# Nanobody edits against a four helix bundle protein from Chitinophagaceae

Target sequence: MFLQLNHQKLHAYTLSRLLVKECYIVVKRFPPDERFALIQQIKRASLSVCLNIAEGASRKSEQERKRFYEIARGSIVEIDAAFDLANDLGYCSETDVTNLSPLMKQTFAILSKLITMDTGSPNFRNP

Starting nanobody, numbered sequentially like the target: QVQLVESGGGLVQPGRSLRLSCAASGYIFEDQLVAWYRQAPGKQRELVASILTPRLTDYADSVKGRFTISRDNGKNTVYLQMNSLKPEDTAVYYCNVAVDDYWGQGTQVTVSS

Folding the sequences together gives this model.
């Protein structure tokens, strides 16, 4: 809201914000009994994706940036597993998560690229 | 194998409109983050607009309200509608797939009296 970021960071950050929003939408379908269980876990993991991307983007050290991006990517894996459980328990179906699929896949892929990227690349520069 | 081909550029007067197209072959745009970038002479390449789904679009502040990004999955093509063009919009416009880092060769847009 108050700061501007580089192009690559903007893609990952933009996708992660939409991922959080979609997770919050989908979990509304879950039974209220899950409010402090599966619903809370999904919400927390989705926020972790977005916040760790923002934290990593603020770091000048390549090692620190990659560490935060790895945490964000790990939170995507956690969301994926949590939705497997939601499906097993009958809380949602594949049609309920249609919008999540591209967000999950693209955010994971961009983070994986950021984690393996050599900082000697001219495509990424901090002012 | 993978090709991104931009088209629709040209020379236009200020205030006019252009529609850029980026057609892909060997690659499917559906569910992929696709972006338009531009690079003016002597300047760094800058993001203009990006699209993941029809609901999930983003724009540079300098083009908000004037440019619209869209996608036709049936034609495997991404568009940039550029209205109210200004001389500062003069640049080579590139289509890009963010994750796989594919780039088109670019299409020139020149806005001049």
């Amino acid at each position: 809201m108050f700061l501007q970021l580089n192009h690559q960071k903007l893609h990952a950050y933009t996708l992660s914000r939409l991922l959080v929003k979609e997770c919050y939408i989908v979990v509304k379908r879950f039974p209220p009994d899950e409010r402090f269980a599966l619903i809370q876990q999904i919400k927390r993991a989705s926020l972790s994706v977005c916040l760790n991307i923002a934290e990593g983007a603020s770091r000048k050290s390549e090692q620190e940036r990659k560490r935060f991006y790895e945490i964000a990517r790990g939170s995507i894996v956690e969301i994926d597993a949590a939705f497997d459980l939601a499906n097993d328990l009958g809380y949602c179906s594949e049609t309920d998560v249609t919008n999540l699929s591209p967000l999950m896949k693209q955010t994971f892929a961009i983070l994986s690229k950021l984690i393996t990227m050599d900082t000697g690349s001219p495509n990424f520069r901090n002012p | 194998q993978v090709q991104l081909v931009e088209s629709g550029g040209g020379l236009v007067q200020p205030g006019r409109s252009l529609r850029l197209s980026c057609a892909a072959s060997g690659y499917i745009f559906e569910d992929q983050l696709v972006a338009w970038y531009r690079q003016a002479p002597g300047k760094q390449r800058e993001l203009v607009a990006s699209i993941l789904t029809p609901r999930l679009t983003d724009y540079a502040d300098s083009v908000k309200g004037r440019f619209t990004i869209s996608r036709d999955n049936g034609k495997n093509t991404v568009y940039l509608q550029m209205n109210s063009l200004k001389p500062e919009d003069t640049a080579v416009y590139y289509c890009n797939v963010a994750v796989d880092d594919y780039w088109g060769q670019g299409t020139q847009v020149t806005v001049s009296s």

All structures and binding effects here are model predictions, and none has been measured in an assay.

## The CDR loops along the target's helices

Trial 1. Does R55E weaken or strengthen the binder's association with the target?

Prediction: It does neither, so the starting design remains the reference, the best design so far. Binder R55, in CDR2, forms a salt bridge with target E22. Glutamate gives this up and only grazes target N99, while binder R45 comes near the like-charged target R125. The salt bridge seems to contribute little in this pose.

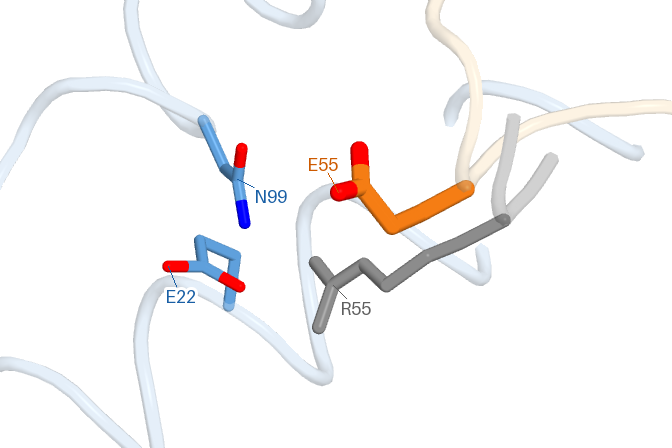
R55E near target E22 and N99, with the old side chain gray, the new one orange and target residues blue. Throughout, dashed lines are the polar contacts of just the one model drawn; the discussion ignores those that don't recur across predictions.

Trial 2. Is S50D/D100G better, worse or the same as the reference for binding?

Prediction: Far worse, and the model cannot place the binder reliably. In the reference, binder S50 in CDR2 lightly touches target H11, and binder D100 in CDR3 lightly touches target K113. A new charge near H11 may be costly, as may losing an acid near K113, but the two edits cannot be separated.

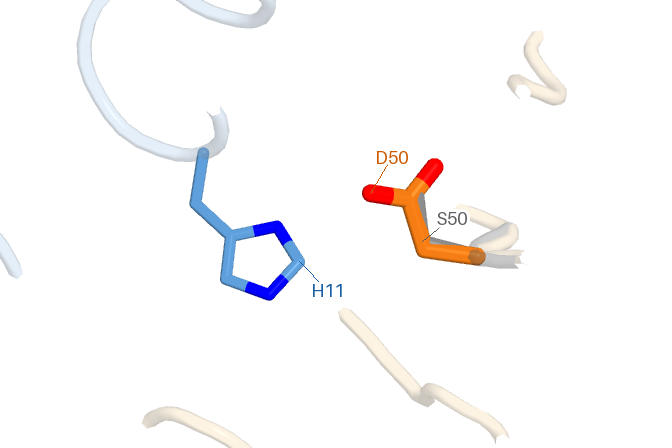
S50D near target H11, laid onto the reference pose.

Trial 3. What binding outcome is expected for L33Y/D100E?

Prediction: Likely comparable to the reference, which is kept. Binder L33, in CDR1, rests against target H11 and L15, and its backbone hydrogen-bonds to target Q106. Tyrosine preserves all of this and also leans on Q106. Binder E100 only brushes target K113, as the aspartate did, so the interface changes little.

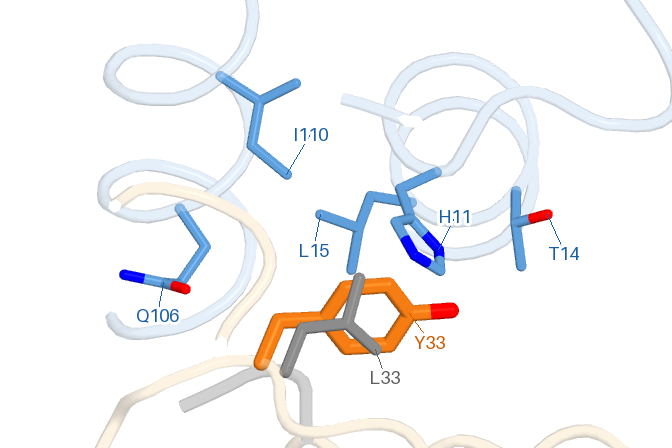
L33Y among target H11, T14, L15, Q106 and I110.

Trial 4. Is L33R/D101W a good idea or a bad idea for binding?

Prediction: A bad idea; binding drops sharply and no reliable pose emerges. Arginine brings a charge to where binder L33 meets target H11 and L15. In CDR3, bulky tryptophan replaces binder D101, an acid just within reach of target K113. Either edit could be responsible.

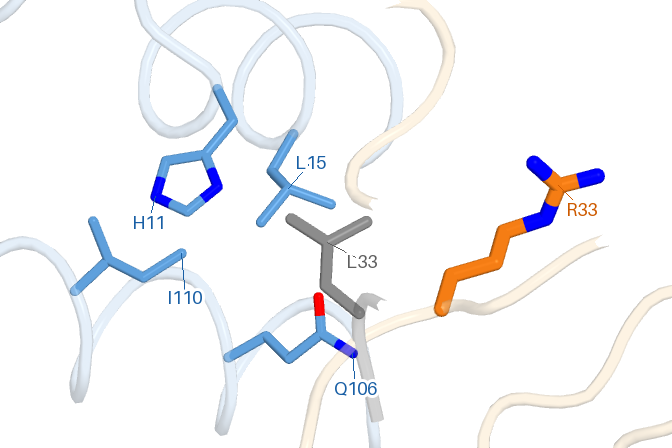
L33R among target H11, L15, Q106 and I110.

Trial 5. In which direction does D31S push binding?

Prediction: Downward. Binder D31, in CDR1, lies against target P102, and with serine the binder's placement becomes uncertain. The smaller side chain may cover the proline less well, though the contacts do not establish a cause.

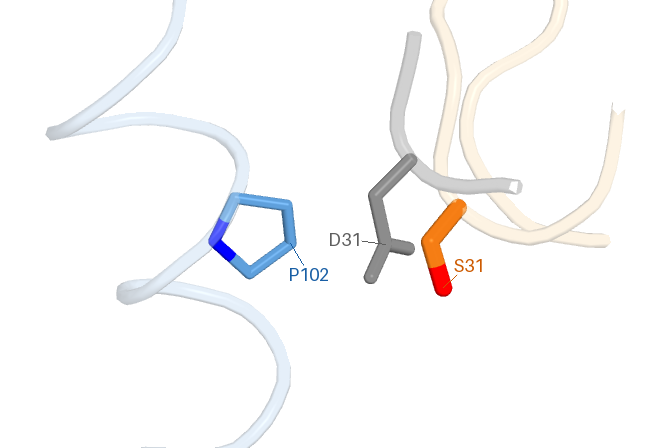
D31S beside target P102.

Trial 6. Does D58T/V99E weaken or strengthen the association?

Prediction: It strengthens it, and this variant becomes the reference. In CDR2, binder D58 only skims target T14, whereas threonine, with its methyl group, settles against it. In CDR3, binder V99 contacts target A109 and I110, with a backbone hydrogen bond to target K113. Glutamate keeps the A109 contact and hydrogen-bonds to target Q106 instead.

The pose shifts as well: binder D100 gains a salt bridge with K113, and binder Q32 loses its hydrogen bond to Q106. The new arrangement plausibly suits these polar target residues better, but neither edit can be credited alone.

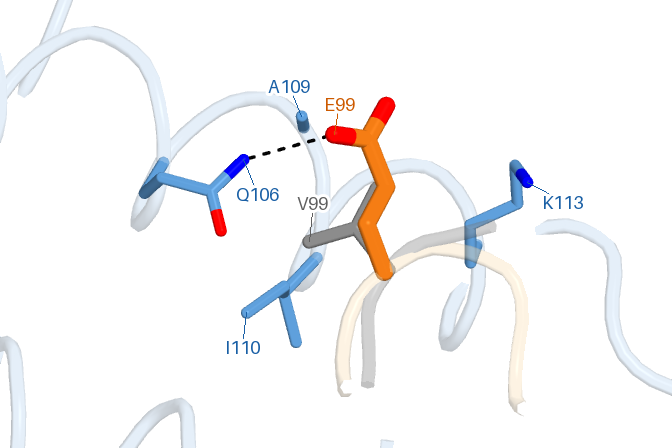
V99E among target Q106, A109, I110 and K113.

## CDR1 and CDR2 around the target's H11, L15 and P102

Trial 7. Is L33V better, worse or the same for binding?

Prediction: Far worse, with no dependable pose. Binder L33 still contacts target H11 and L15 and makes its backbone hydrogen bond to Q106. Valine is also hydrophobic, but it is shorter and branches next to the backbone, so it probably cannot reach across the same surface.

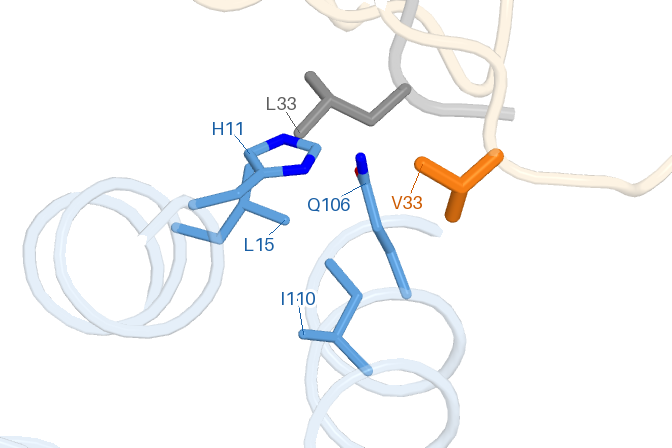
L33V among target H11, L15, Q106 and I110.

Trial 8. How is T53D expected to bind relative to the reference?

Prediction: Likely much impaired. Binder T53, in CDR2, sits against target P102, and the aspartate variant cannot be placed with confidence. Proline's nonpolar ring suits threonine's methyl group but offers a carboxylate nothing to replace the water it would shed, which may explain the loss.

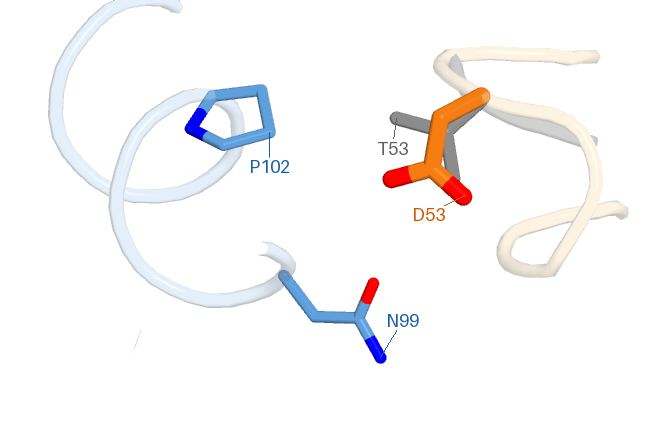
T53D near target N99 and P102, laid onto the reference pose.

Trial 9. L33W: good idea or bad idea for binding?

Prediction: Bad idea; binding falls steeply and the pose becomes uncertain. Tryptophan replaces the binder leucine lying against target H11 and L15. Tyrosine was tolerated here in the earlier pose, alongside D100E, so an aromatic ring need not be the problem. The wider double ring may simply not fit.

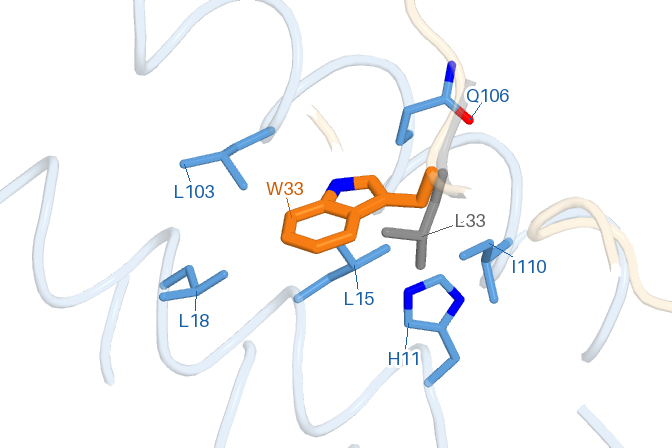
L33W among target H11, L15, L18, L103, Q106 and I110.

Trial 10. Which way does D31G push binding?

Prediction: Upward, and D31G joins the reference. In the current pose, binder D31 only grazes target Q106, and glycine does the same, so the contacts do not explain the gain. Serine fared worse here, though in the earlier pose. Glycine may allow CDR1 a backbone shape that other residues disfavor.

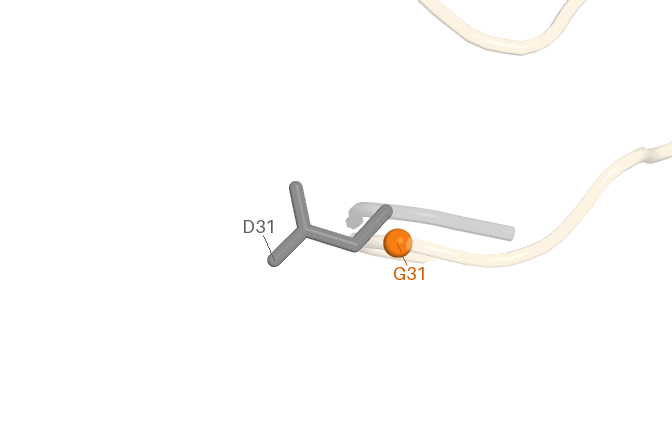
D31G, with no target residue close enough to be drawn.

Trial 11. Does L33I/L52T weaken or strengthen the association?

Prediction: It weakens it greatly, leaving no trustworthy pose. Binder L33 covers target H11 and L15, while binder L52, in CDR2, nestles against target P102, L103 and Q106. Isoleucine moves the branch point toward the backbone, and threonine is shorter and more polar than leucine. Both could loosen the packing, and their effects are not separable.

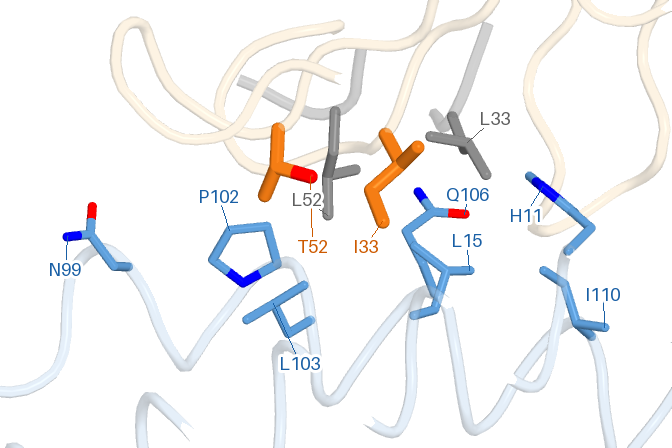
L33I/L52T among target H11, L15, N99, P102, L103, Q106 and I110.

Trial 12. For binding, is L52G better, worse or the same?

Prediction: Far worse, and the model finds no convincing placement. Glycine removes the whole side chain that binder L52 sets against target P102, L103 and Q106. This single edit suggests that the patch needs nonpolar bulk, although extra flexibility in CDR2 could also contribute.

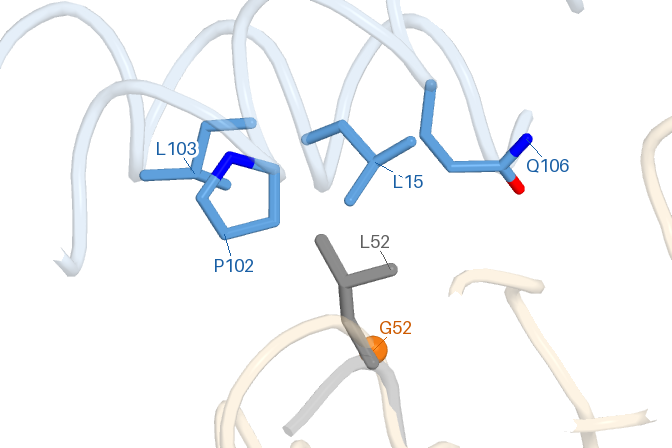
L52G near target L15, P102, L103 and Q106, laid onto the reference pose.

## CDR2 near the target's L18, E22 and N99

Trial 13. What is the expected binding outcome of L56Y?

Prediction: Likely improved, and L56Y is carried into the reference. Binder L56 contacts only target L103 in the current pose. Tyrosine keeps that contact, extends to target L18 and N99, and hydrogen-bonds to target E22. Neighboring binder R55 regains its salt bridge with E22 and comes to rest on N99. Tyrosine seems well matched to this mixed surface, offering a ring to the leucines and a hydroxyl to the acid.

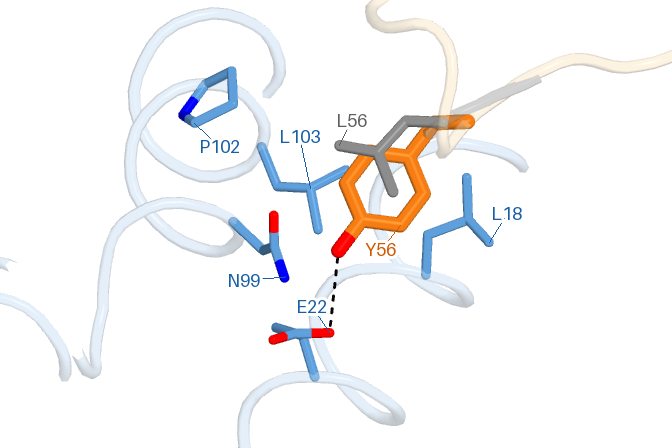
L56Y among target L18, E22, N99, P102 and L103.

Trial 14. Is R55Q a good or a bad idea for binding?

Prediction: A bad idea; binding drops. Neutral glutamine loses binder R55's salt bridge with target E22 and keeps only a faint contact with target N99. Since R55E made little difference in the starting design, arginine's value appears to depend on its surroundings, perhaps on the shifted pose or on binder Y56 beside it.

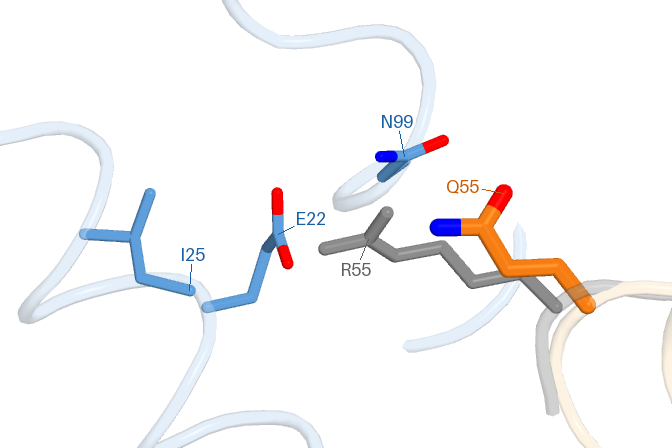
R55Q near target E22, I25 and N99.

Trial 15. In which direction does L33Q/Y56R move binding?

Prediction: Steeply downward, with no reliable pose. Glutamine puts a polar amide where binder L33 meets target H11 and L15. Arginine could in principle pair with target E22, but it lacks the ring that binder Y56 lays over target L18 and L103, and it adds a positive charge beside binder R55. The loss cannot be assigned to either edit.

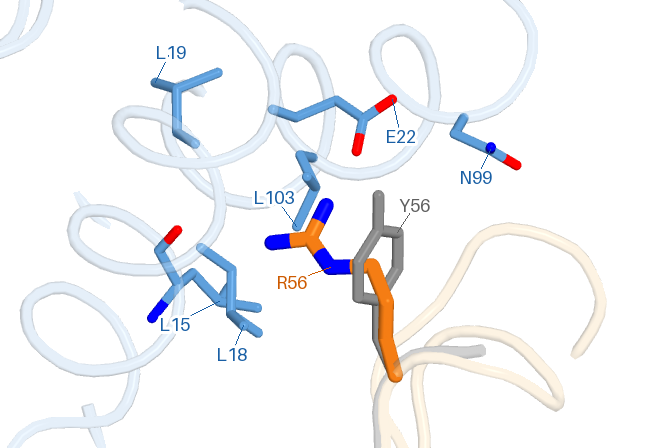
Y56R near target L15, L18, L19, E22, N99 and L103, laid onto the reference pose.

Trial 16. Does R55M/Y56N weaken or strengthen the association?

Prediction: It weakens it severely, and the binder's position becomes uncertain. Methionine cannot make binder R55's salt bridge with target E22. Asparagine is probably too short and polar to span target L18, N99 and L103 while reaching E22, as binder Y56 does. Both partners of E22 change together, so their shares in the loss are unknown.

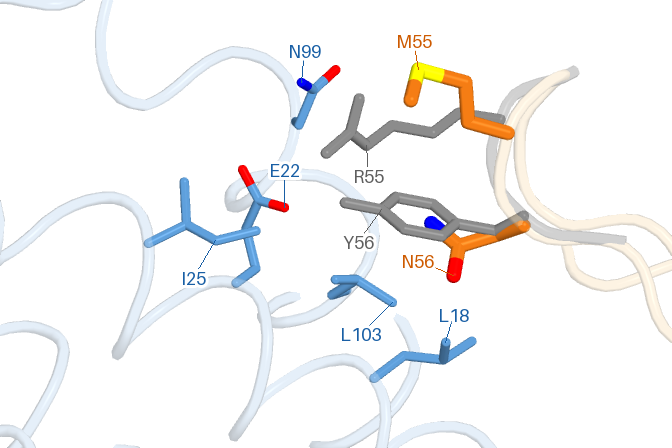
R55M/Y56N near target L18, E22, I25, N99 and L103, laid onto the reference pose.

## What this target wants from a binder

The best design overall is the one from trial 13, carrying D31G/L56Y/D58T/V99E. It is predicted to bind far better than the start, and its modelled interface is moderately confident.

Final sequence: QVQLVESGGGLVQPGRSLRLSCAASGYIFEGQLVAWYRQAPGKQRELVASILTPRYTTYADSVKGRFTISRDNGKNTVYLQMNSLKPEDTAVYYCNVAEDDYWGQGTQVTVSS

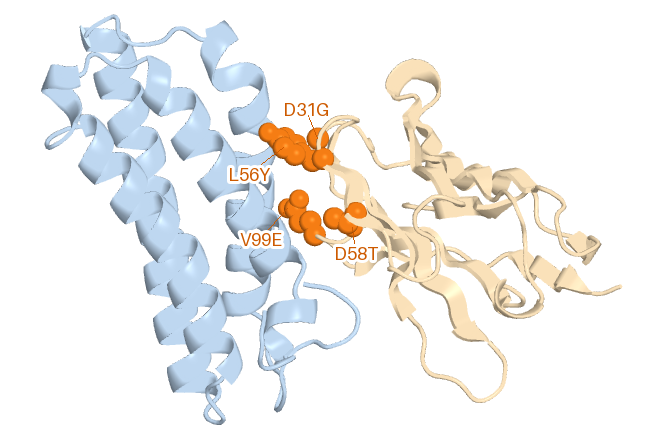
The final complex, with the target pale blue, the binder pale orange and side chains that differ from the start as orange spheres.

The predictions favor closely fitted nonpolar side chains over the target's H11, L15, P102 and L103. Leucine suits binder position 33, where tyrosine was also tolerated in the starting pose. Leucine at 52 and threonine at 53 cover the area around P102. Binder Y37, L47 and A98 also meet target H11, but were never varied.

Around target L18, E22 and N99, the predictions favor tyrosine at binder position 56 with arginine at 55, combining packing with polar bonds to E22. They also favor glycine at 31, for reasons the contacts do not reveal, and threonine at 58 together with glutamate at 99.

An acidic CDR3 complements the target in the final model: binder E99 hydrogen-bonds to target Q106, and binder D100 and D101 form salt bridges with target K113 and R125, respectively. Binder R45 lies near the like-charged R125, a possible liability that was not tested.

The predictions argue against valine or tryptophan at binder position 33, serine at 31 in the starting pose, glycine at 52, aspartate at 53, and glutamine at 55 beside Y56. Charged or strongly polar replacements at 33 and 56 also fared badly, though only in paired edits, so that warning is less certain.